User: A phenylalanine in a loop, flanked by helical residues, marks this site on YrbL, a PhoP regulatory network protein from Vibrio. How does my minibinder meet it?

Target: MIDLSKAKLIGQGSERQCFQHPEKPDRCIKIRYNKKRRVDESIREYRYAKKYLIGKELPVALPLSWVETSKGPGLECELVLDKNGEIADTLLATLNKENSVDLNKLKEAAWAFRDKLLSIPVSVTDMRLQNICIRENRSGGYELILIDGIGFANFIKVGKLFPSYTYRQTAERIDRAFKHILFAQNA

Starting binder: MSDLEELKKEFKSTMKKLSKKKRKKVIKAVKKGVKEAKKEGEKLDEGLKLLLELVNIEEAKQQ

Computed backbone of the complex, before any changes:
């Protein structure tokens, strides 16, 4: 049983709280605190990642295992750290700061992120900039990593049968969320 | 070739490989997805429109 009583609360969304693992700084534990929604976000993400994403080099912070904690059952996931070992900021938080990014490097990272997610394609349920972390890579560019919102929607299962449908949907969702980054007027 | 043309080719190939029972499950799944999309709004995405057209053709073949 993992004790979360002194664990760092990294963030809170509409359904889950995310705590840094108290013994593994590159891991987090997501605890469902809001059960109003019928679909358990963590169950969907874990099942999807285990079936489709294991063993692949993708820009996705993977859900890894179920763990028992002082706050109930939780989903242990990879936690994105920057080059200094600090928890990487979300892309949304970074863009809300003045002059915080090189826009040309961000555009390049966004196209690389898009291409990687479409290579499977990765199915996404929640493509928003708060679900994406940004960090500087070793070559001085940026790396974008999806931290939430993977899986198939429960009421529409056609993407399991038709990967081309998933490709189209994921591309459309990325292009909508990243419109002002991918299609920025630089030329 | 468009991404909708790729979806059409994939649909036809996939359906040929399925048993009669599984084809009926796919038809039902697409129709359920269209029904839920209509409850959320008036427009279907183009992928669902194409899949609906294709399942209606497939269903007619089972007469």
């Amino acid at each position: 049983m993992i004790d979360l009583s002194k664990a760092k609360l990294i963030g809170q969304g509409s359904e889950r709280q995310c705590f840094q693992h108290p013994e593994k700084p590159d891991r987090c534990i997501k605890i469902r605190y809001n059960k109003k929604r019928r679909v358990d976000e963590s169950i969907r993400e874990y099942r999807y990642a285990k079936k489709y994403l294991i063993g692949k080099e993708l820009p996705v912070a993977l859900p890894l295992s179920w763990v028992e904690t002082s706050k109930g059952p939780g989903l242990e996931c990879e936690l994105v750290l920057d080059k200094n070992g600090e928890i990487a900021d979300t892309l949304l938080a970074t863009l809300n700061k003045e002059n915080s990014v090189d826009l040309n490097k961000l555009k390049e990272a966004a196209w690389a992120f898009r291409d990687k997610l479409l290579s499977i394609p990765v199915s996404v349920t929640d493509m928003r900039l708060q679900n994406i972390c940004i960090r500087e890579n070793r070559s001085g560019g940026y790396e974008l990593i999806l931290i939430d919102g993977i899986g198939f929607a429960n009421f529409i299962k056609v993407g399991k049968l038709f990967p081309s449908y998933t490709y189209r949907q994921t591309a459309e969702r990325i292009d909508r969320a990243f419109k002002h980054i991918l299609f920025a007027q630089n030329a | 070739m468009s991404d909708l043309e790729e979806l059409k080719k994939e649909f036809k190939s996939t359906m040929k490989k399925l048993s009669k029972k599984k084809r009926k499950k796919v038809i039902k799944a697409v129709k359920k997805g269209v029904k839920e999309a209509k409850k959320e709004g008036e427009k279907l995405d183009e992928g669902l429109k194409l899949l609906l057209e294709l399942v209606n053709i497939e269903e007619a073949k089972q007469q």

Advisor: All structures and binding outcomes here are computational estimates, and none has been measured. That phenylalanine is F162; residues numbered above 150 are the target's, and the others I name are the binder's. E10, F11, T14, V26 and L51 surround F162, while L7, D45 and L51 meet Y165.

User: Are E6->T, E10->M and G47->Y together likely to strengthen binding?

Advisor: No, they probably weaken it greatly. In helix 1, E10 hydrogen-bonds to the side chain and backbone of S164, whereas E6 and G47 only graze the target. The variant has no reliable placement. Methionine cannot replace those bonds, though any of the mutations could contribute.

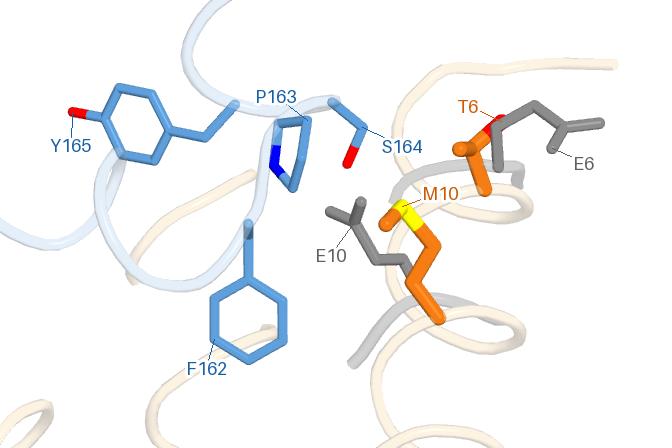
E10->M and E6->T near target F162 and S164, with old side chains gray, new ones orange and target residues blue. These views use one predicted model apiece and draw its polar contacts as dashes; only those that persist from model to model count as bonds in the text.

User: Would the binder bind better or worse after L7->K?

Advisor: Far worse, the prediction says. L7 rests against S164 and Y165, and with lysine no convincing complex emerges. A charge is probably costly in this packed position.

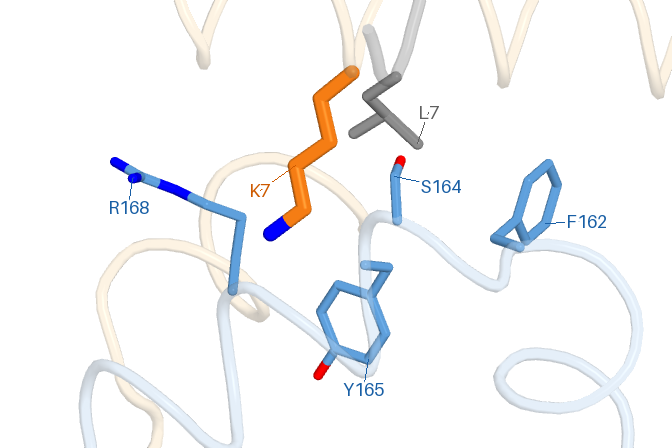
L7->K beside target S164 and Y165.

User: Explain what A29->F does to binding.

Advisor: It enhances predicted binding. In helix 2, alanine scarcely reaches V158, while phenylalanine lies against K157, V158 and L161, plausibly covering exposed nonpolar surface. This becomes the running best.

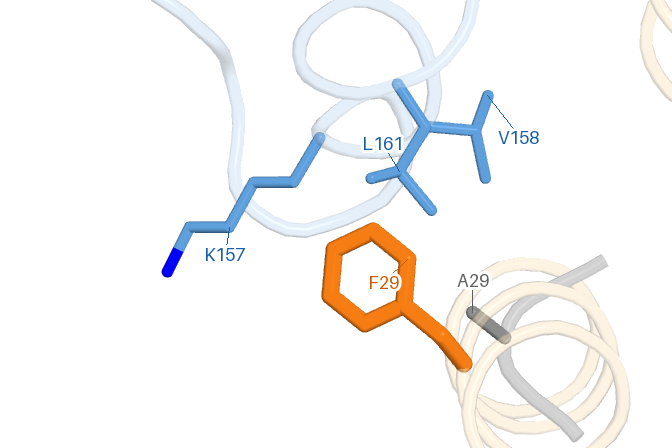
A29->F beside target K157, V158 and L161.

User: Does D45->Y strengthen or weaken the complex?

Advisor: It greatly weakens the modelled complex. From a binder loop, D45 touches and hydrogen-bonds to Y165. Tyrosine leaves the docking uncertain, perhaps because its bulky ring cannot reproduce that short polar link.

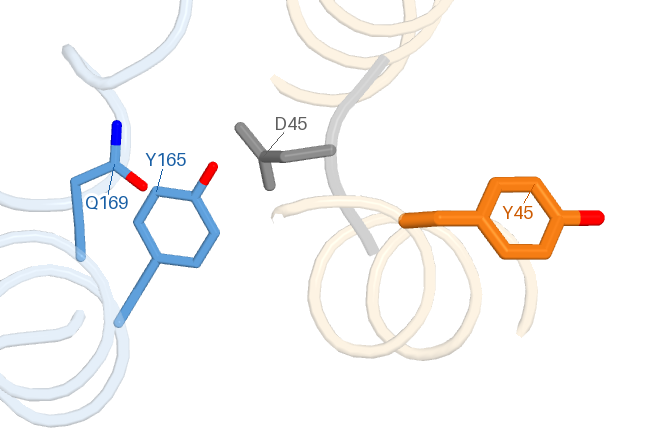
D45->Y near target Y165 and Q169.

User: Does E10->N leave affinity intact?

Advisor: No, predicted affinity drops sharply. Asparagine keeps the packing on F162 and S164 and the hydrogen bonds to S164, and D3 even gains a salt bridge with R168. The contacts don't explain this loss.

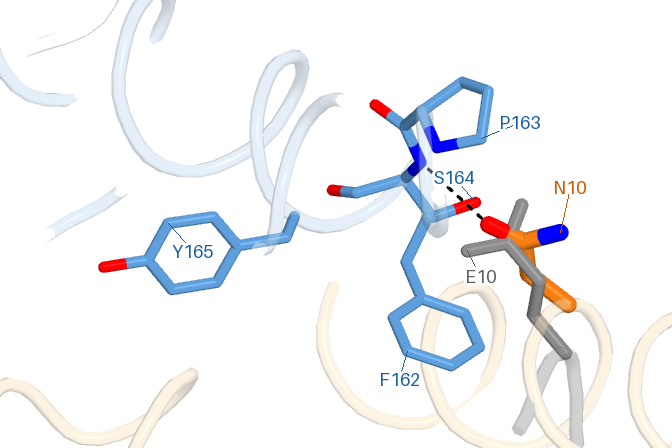
E10->N beside target F162 and S164.

User: Are F11->I, V26->F and E36->Q likely to strengthen binding?

Advisor: No, they probably weaken it severely. Position 11 still meets F162, and 26 still meets L161 and F162, but Q36 lets go of F155. Packing also disappears between E10 and S164, F29 and K157, and L51 and F162. Redistributing bulk around F162 may shift the whole fit.

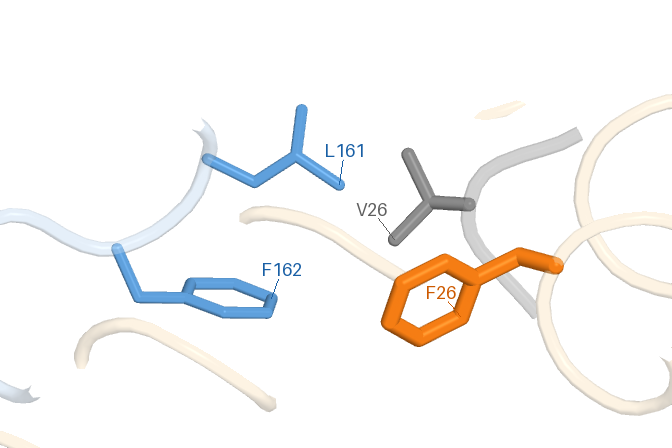
V26->F beside target L161 and F162.

User: Would binding be better or worse after L4->W, G33->Y and E46->D?

Advisor: Worse, as modelled. W4 adds Y165 to leucine's contact with R168, and Y33 reaches N154, F155 and V158 where glycine merely brushed F155. However, D46 loses a faint touch on R168, E36 leaves F155, and L51 leaves V158. The new rings may displace more useful packing.

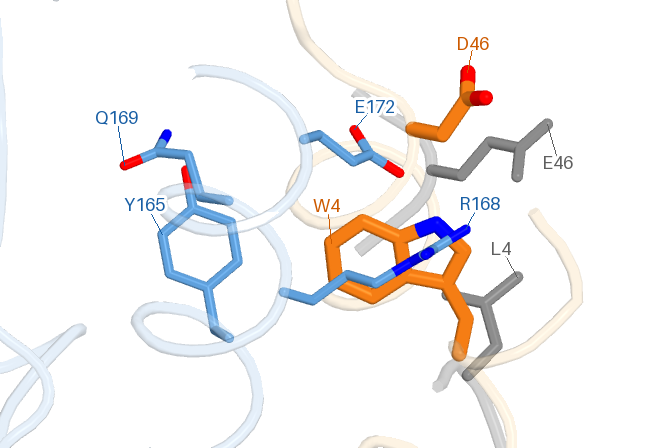
L4->W and E46->D near target Y165 and R168.

User: Explain what E10->Q, F11->M and F29->M do to binding.

Advisor: They badly impair predicted binding. Q10 keeps the hydrogen bonds to S164 but stops packing against it, M11 still touches F162, and M29 retains V158 and L161 but loses K157. The missing charge or the missing rings could be responsible.

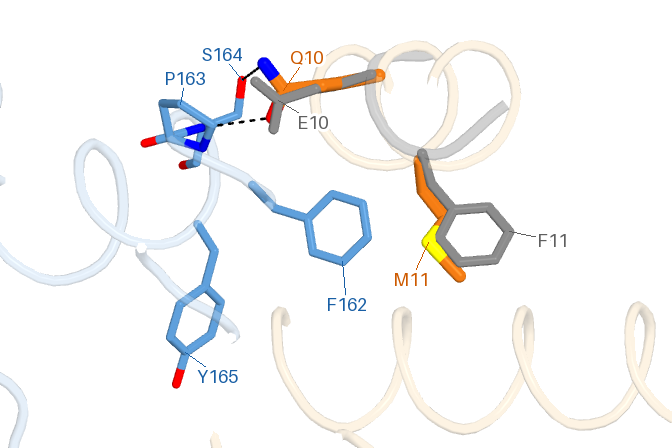
E10->Q and F11->M near target F162 and S164.

User: Do F11->E, D45->N and L51->Y strengthen or weaken the complex?

Advisor: They are expected to weaken it greatly, with no dependable binding mode. F11 lay against F162, D45 bonded to Y165, and L51 in helix 3 met V158, F162 and Y165. Adding charge and bulk to this hydrophobic cluster is a plausible cause.

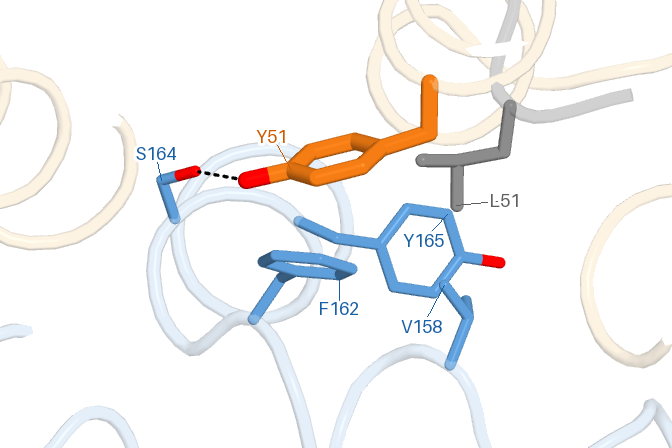
L51->Y among target V158, F162 and Y165.

User: Does E10->K leave affinity intact?

Advisor: No, computed affinity falls steeply, and the binder's position becomes uncertain. Glutamate can accept hydrogen bonds from S164, whereas lysine's charged tip only donates them, which may contribute.

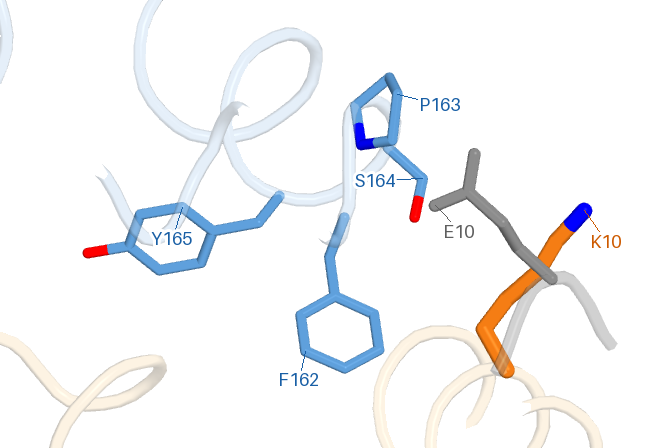
E10->K beside target F162 and S164.

User: Are L7->W, E10->G and L51->D likely to strengthen binding?

Advisor: No, they probably weaken it drastically, leaving no trustworthy arrangement. This step enlarges a residue packed against Y165, removes the side chain bonding to S164, and puts a charge by V158 and F162. Each could hurt.

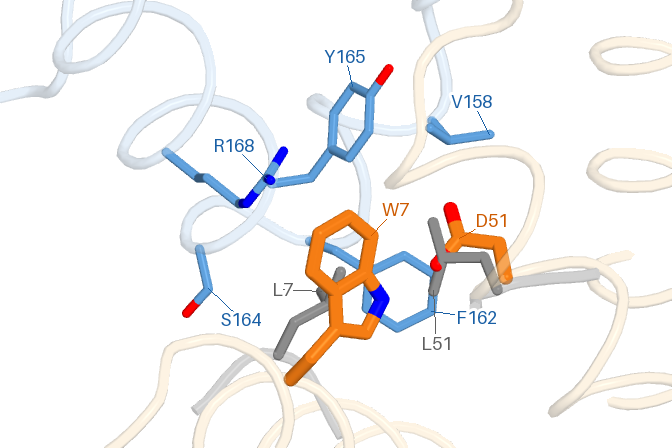
L7->W and L51->D, laid onto the earlier design's pose, near target V158, F162 and Y165.

User: Would the binder bind better or worse after E10->S?

Advisor: Much worse, by prediction, with no settled docking. Serine can hydrogen-bond, but is probably too short to reach S164 and cover F162 as glutamate does.

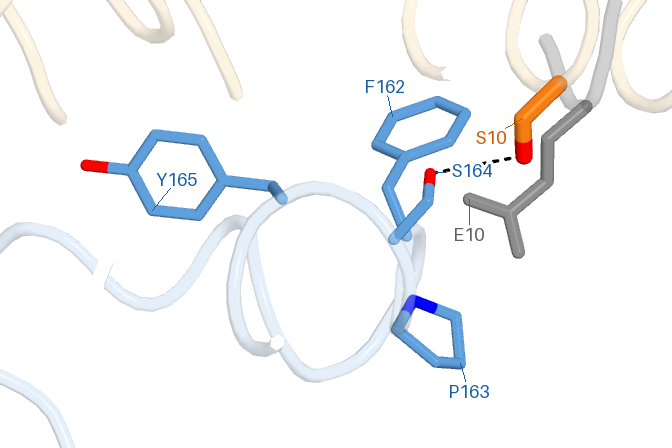
E10->S beside target F162 and S164.

User: Explain what D3->E does to binding.

Advisor: It leaves predicted binding about unchanged. Near the start of helix 1, the longer acid keeps aspartate's contact with R168 and adds Y167, to no evident benefit. The running best keeps D3.

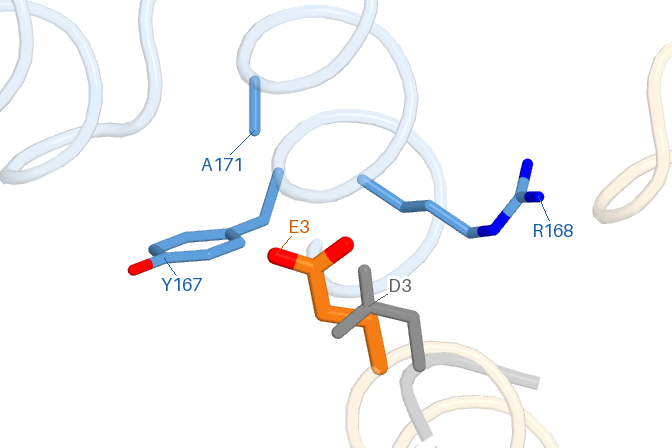
D3->E near target Y167 and R168.

User: Does L7->I strengthen or weaken the complex?

Advisor: It strengthens the modelled complex. Isoleucine retains leucine's contacts with S164 and Y165 and also meets R168. Its different branching seems to fit better while staying nonpolar. It joins F29 in the running best.

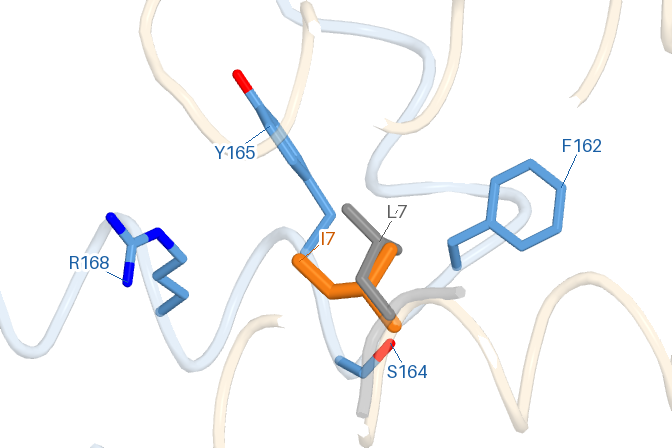
L7->I beside target S164, Y165 and R168.

User: Do E10->S, V26->I and G33->V leave affinity intact?

Advisor: No, expected affinity plunges, and the binder cannot be placed reliably. E10 bonded to S164, V26 met L161 and F162, and G33 skimmed F155. E10->S was already very damaging alone, so this step says little about the other mutations.

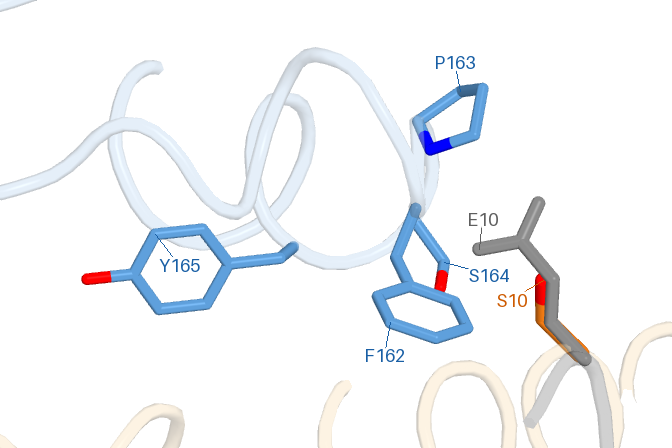
E10->S near target F162, S164 and Y165.

User: Are E6->I, F11->Y and L48->I likely to strengthen binding?

Advisor: Yes, that is the prediction. Position 6 still only grazes S164, and Y11 keeps a ring against F162. In helix 3, I48 adds I156 and Y165 to leucine's contact with V158. That broader hydrophobic packing may help, but no variant isolates it. All three enter the running best.

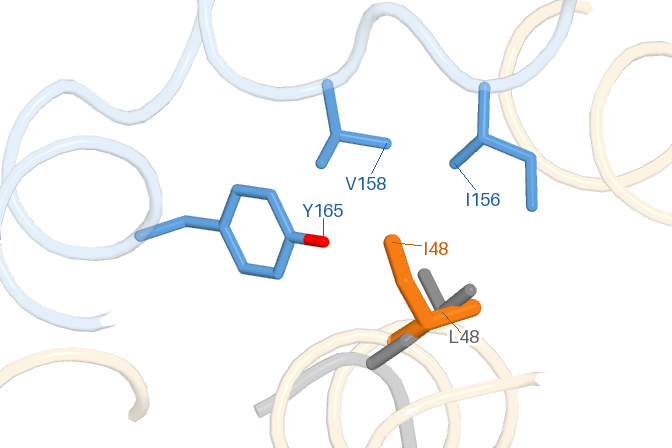
L48->I among target I156, V158 and Y165.

User: Would binding be better or worse after D3->I, I48->Q and E53->F?

Advisor: Far worse, as computed, with no credible bound structure. D3 touched R168, I48 nestled among I156, V158 and Y165, and E53 had no lasting target contact. A polar amide in that hydrophobic patch is one suspect.

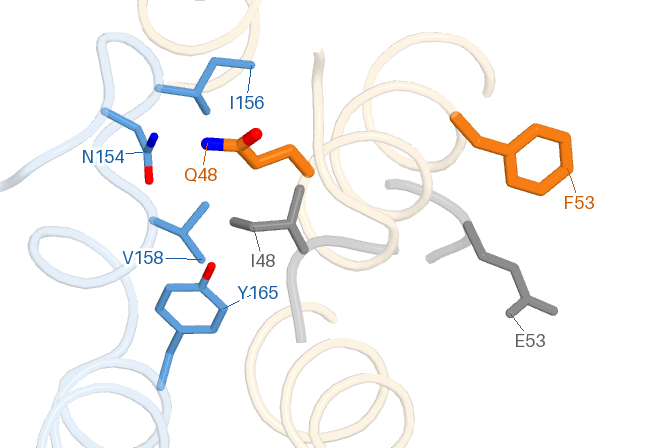
I48->Q and E53->F with target I156, V158 and Y165.

User: Does I7->T strengthen or weaken the complex?

Advisor: It is predicted to weaken it greatly, leaving the geometry unresolved. Threonine branches like isoleucine but is smaller and polar, so it probably cannot maintain the packing against S164, Y165 and R168.

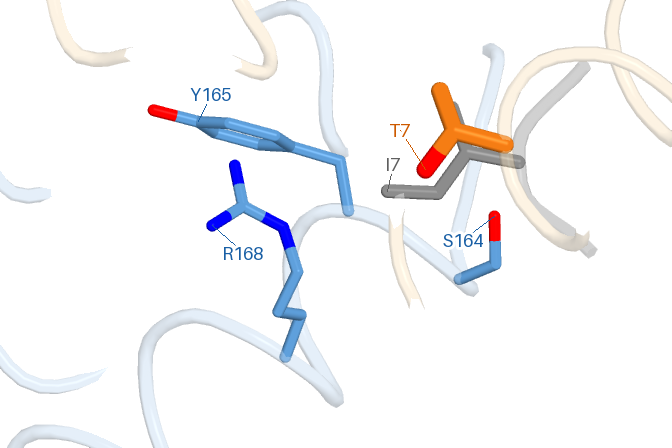
I7->T beside target S164, Y165 and R168.

User: Which design is best overall, and what does this target want?

Advisor: The best carries E6->I, L7->I, F11->Y, A29->F and L48->I. It is predicted to bind far better than the start, with a confidently modelled interface.

Final binder: MSDLEIIKKEYKSTMKKLSKKKRKKVIKFVKKGVKEAKKEGEKLDEGIKLLLELVNIEEAKQQ

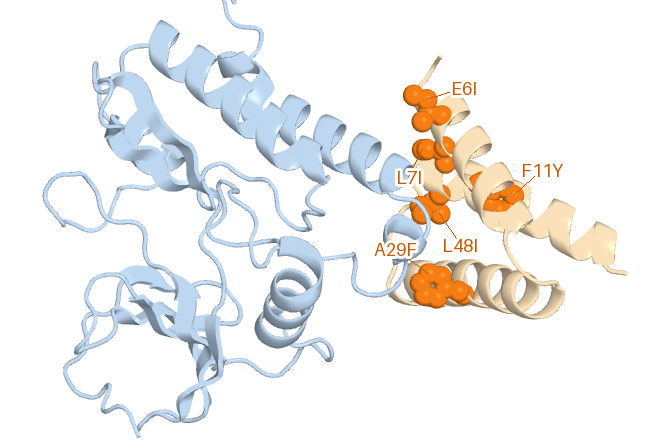
The whole final complex, with the target pale blue, the binder pale orange and side chains that differ from the start as orange spheres.

The predictions favor hydrophobic cover over the target's V158, L161, F162 and Y165. Isoleucine at binder position 7 and phenylalanine at 29 have the clearest support, since each helps as a single mutation. An aromatic ring at 11, valine at 26, isoleucine at 48 and leucine at 51 complete that surface, though their evidence comes from combined mutations.

They also favor two polar anchors: glutamate at 10 for S164, where even asparagine fares far worse, and aspartate at 45 for Y165. They argue against replacing those anchors or putting lysine or threonine at 7 and, less certainly, against polar side chains at 48 and 51 or large rings that gain contacts at the expense of existing packing.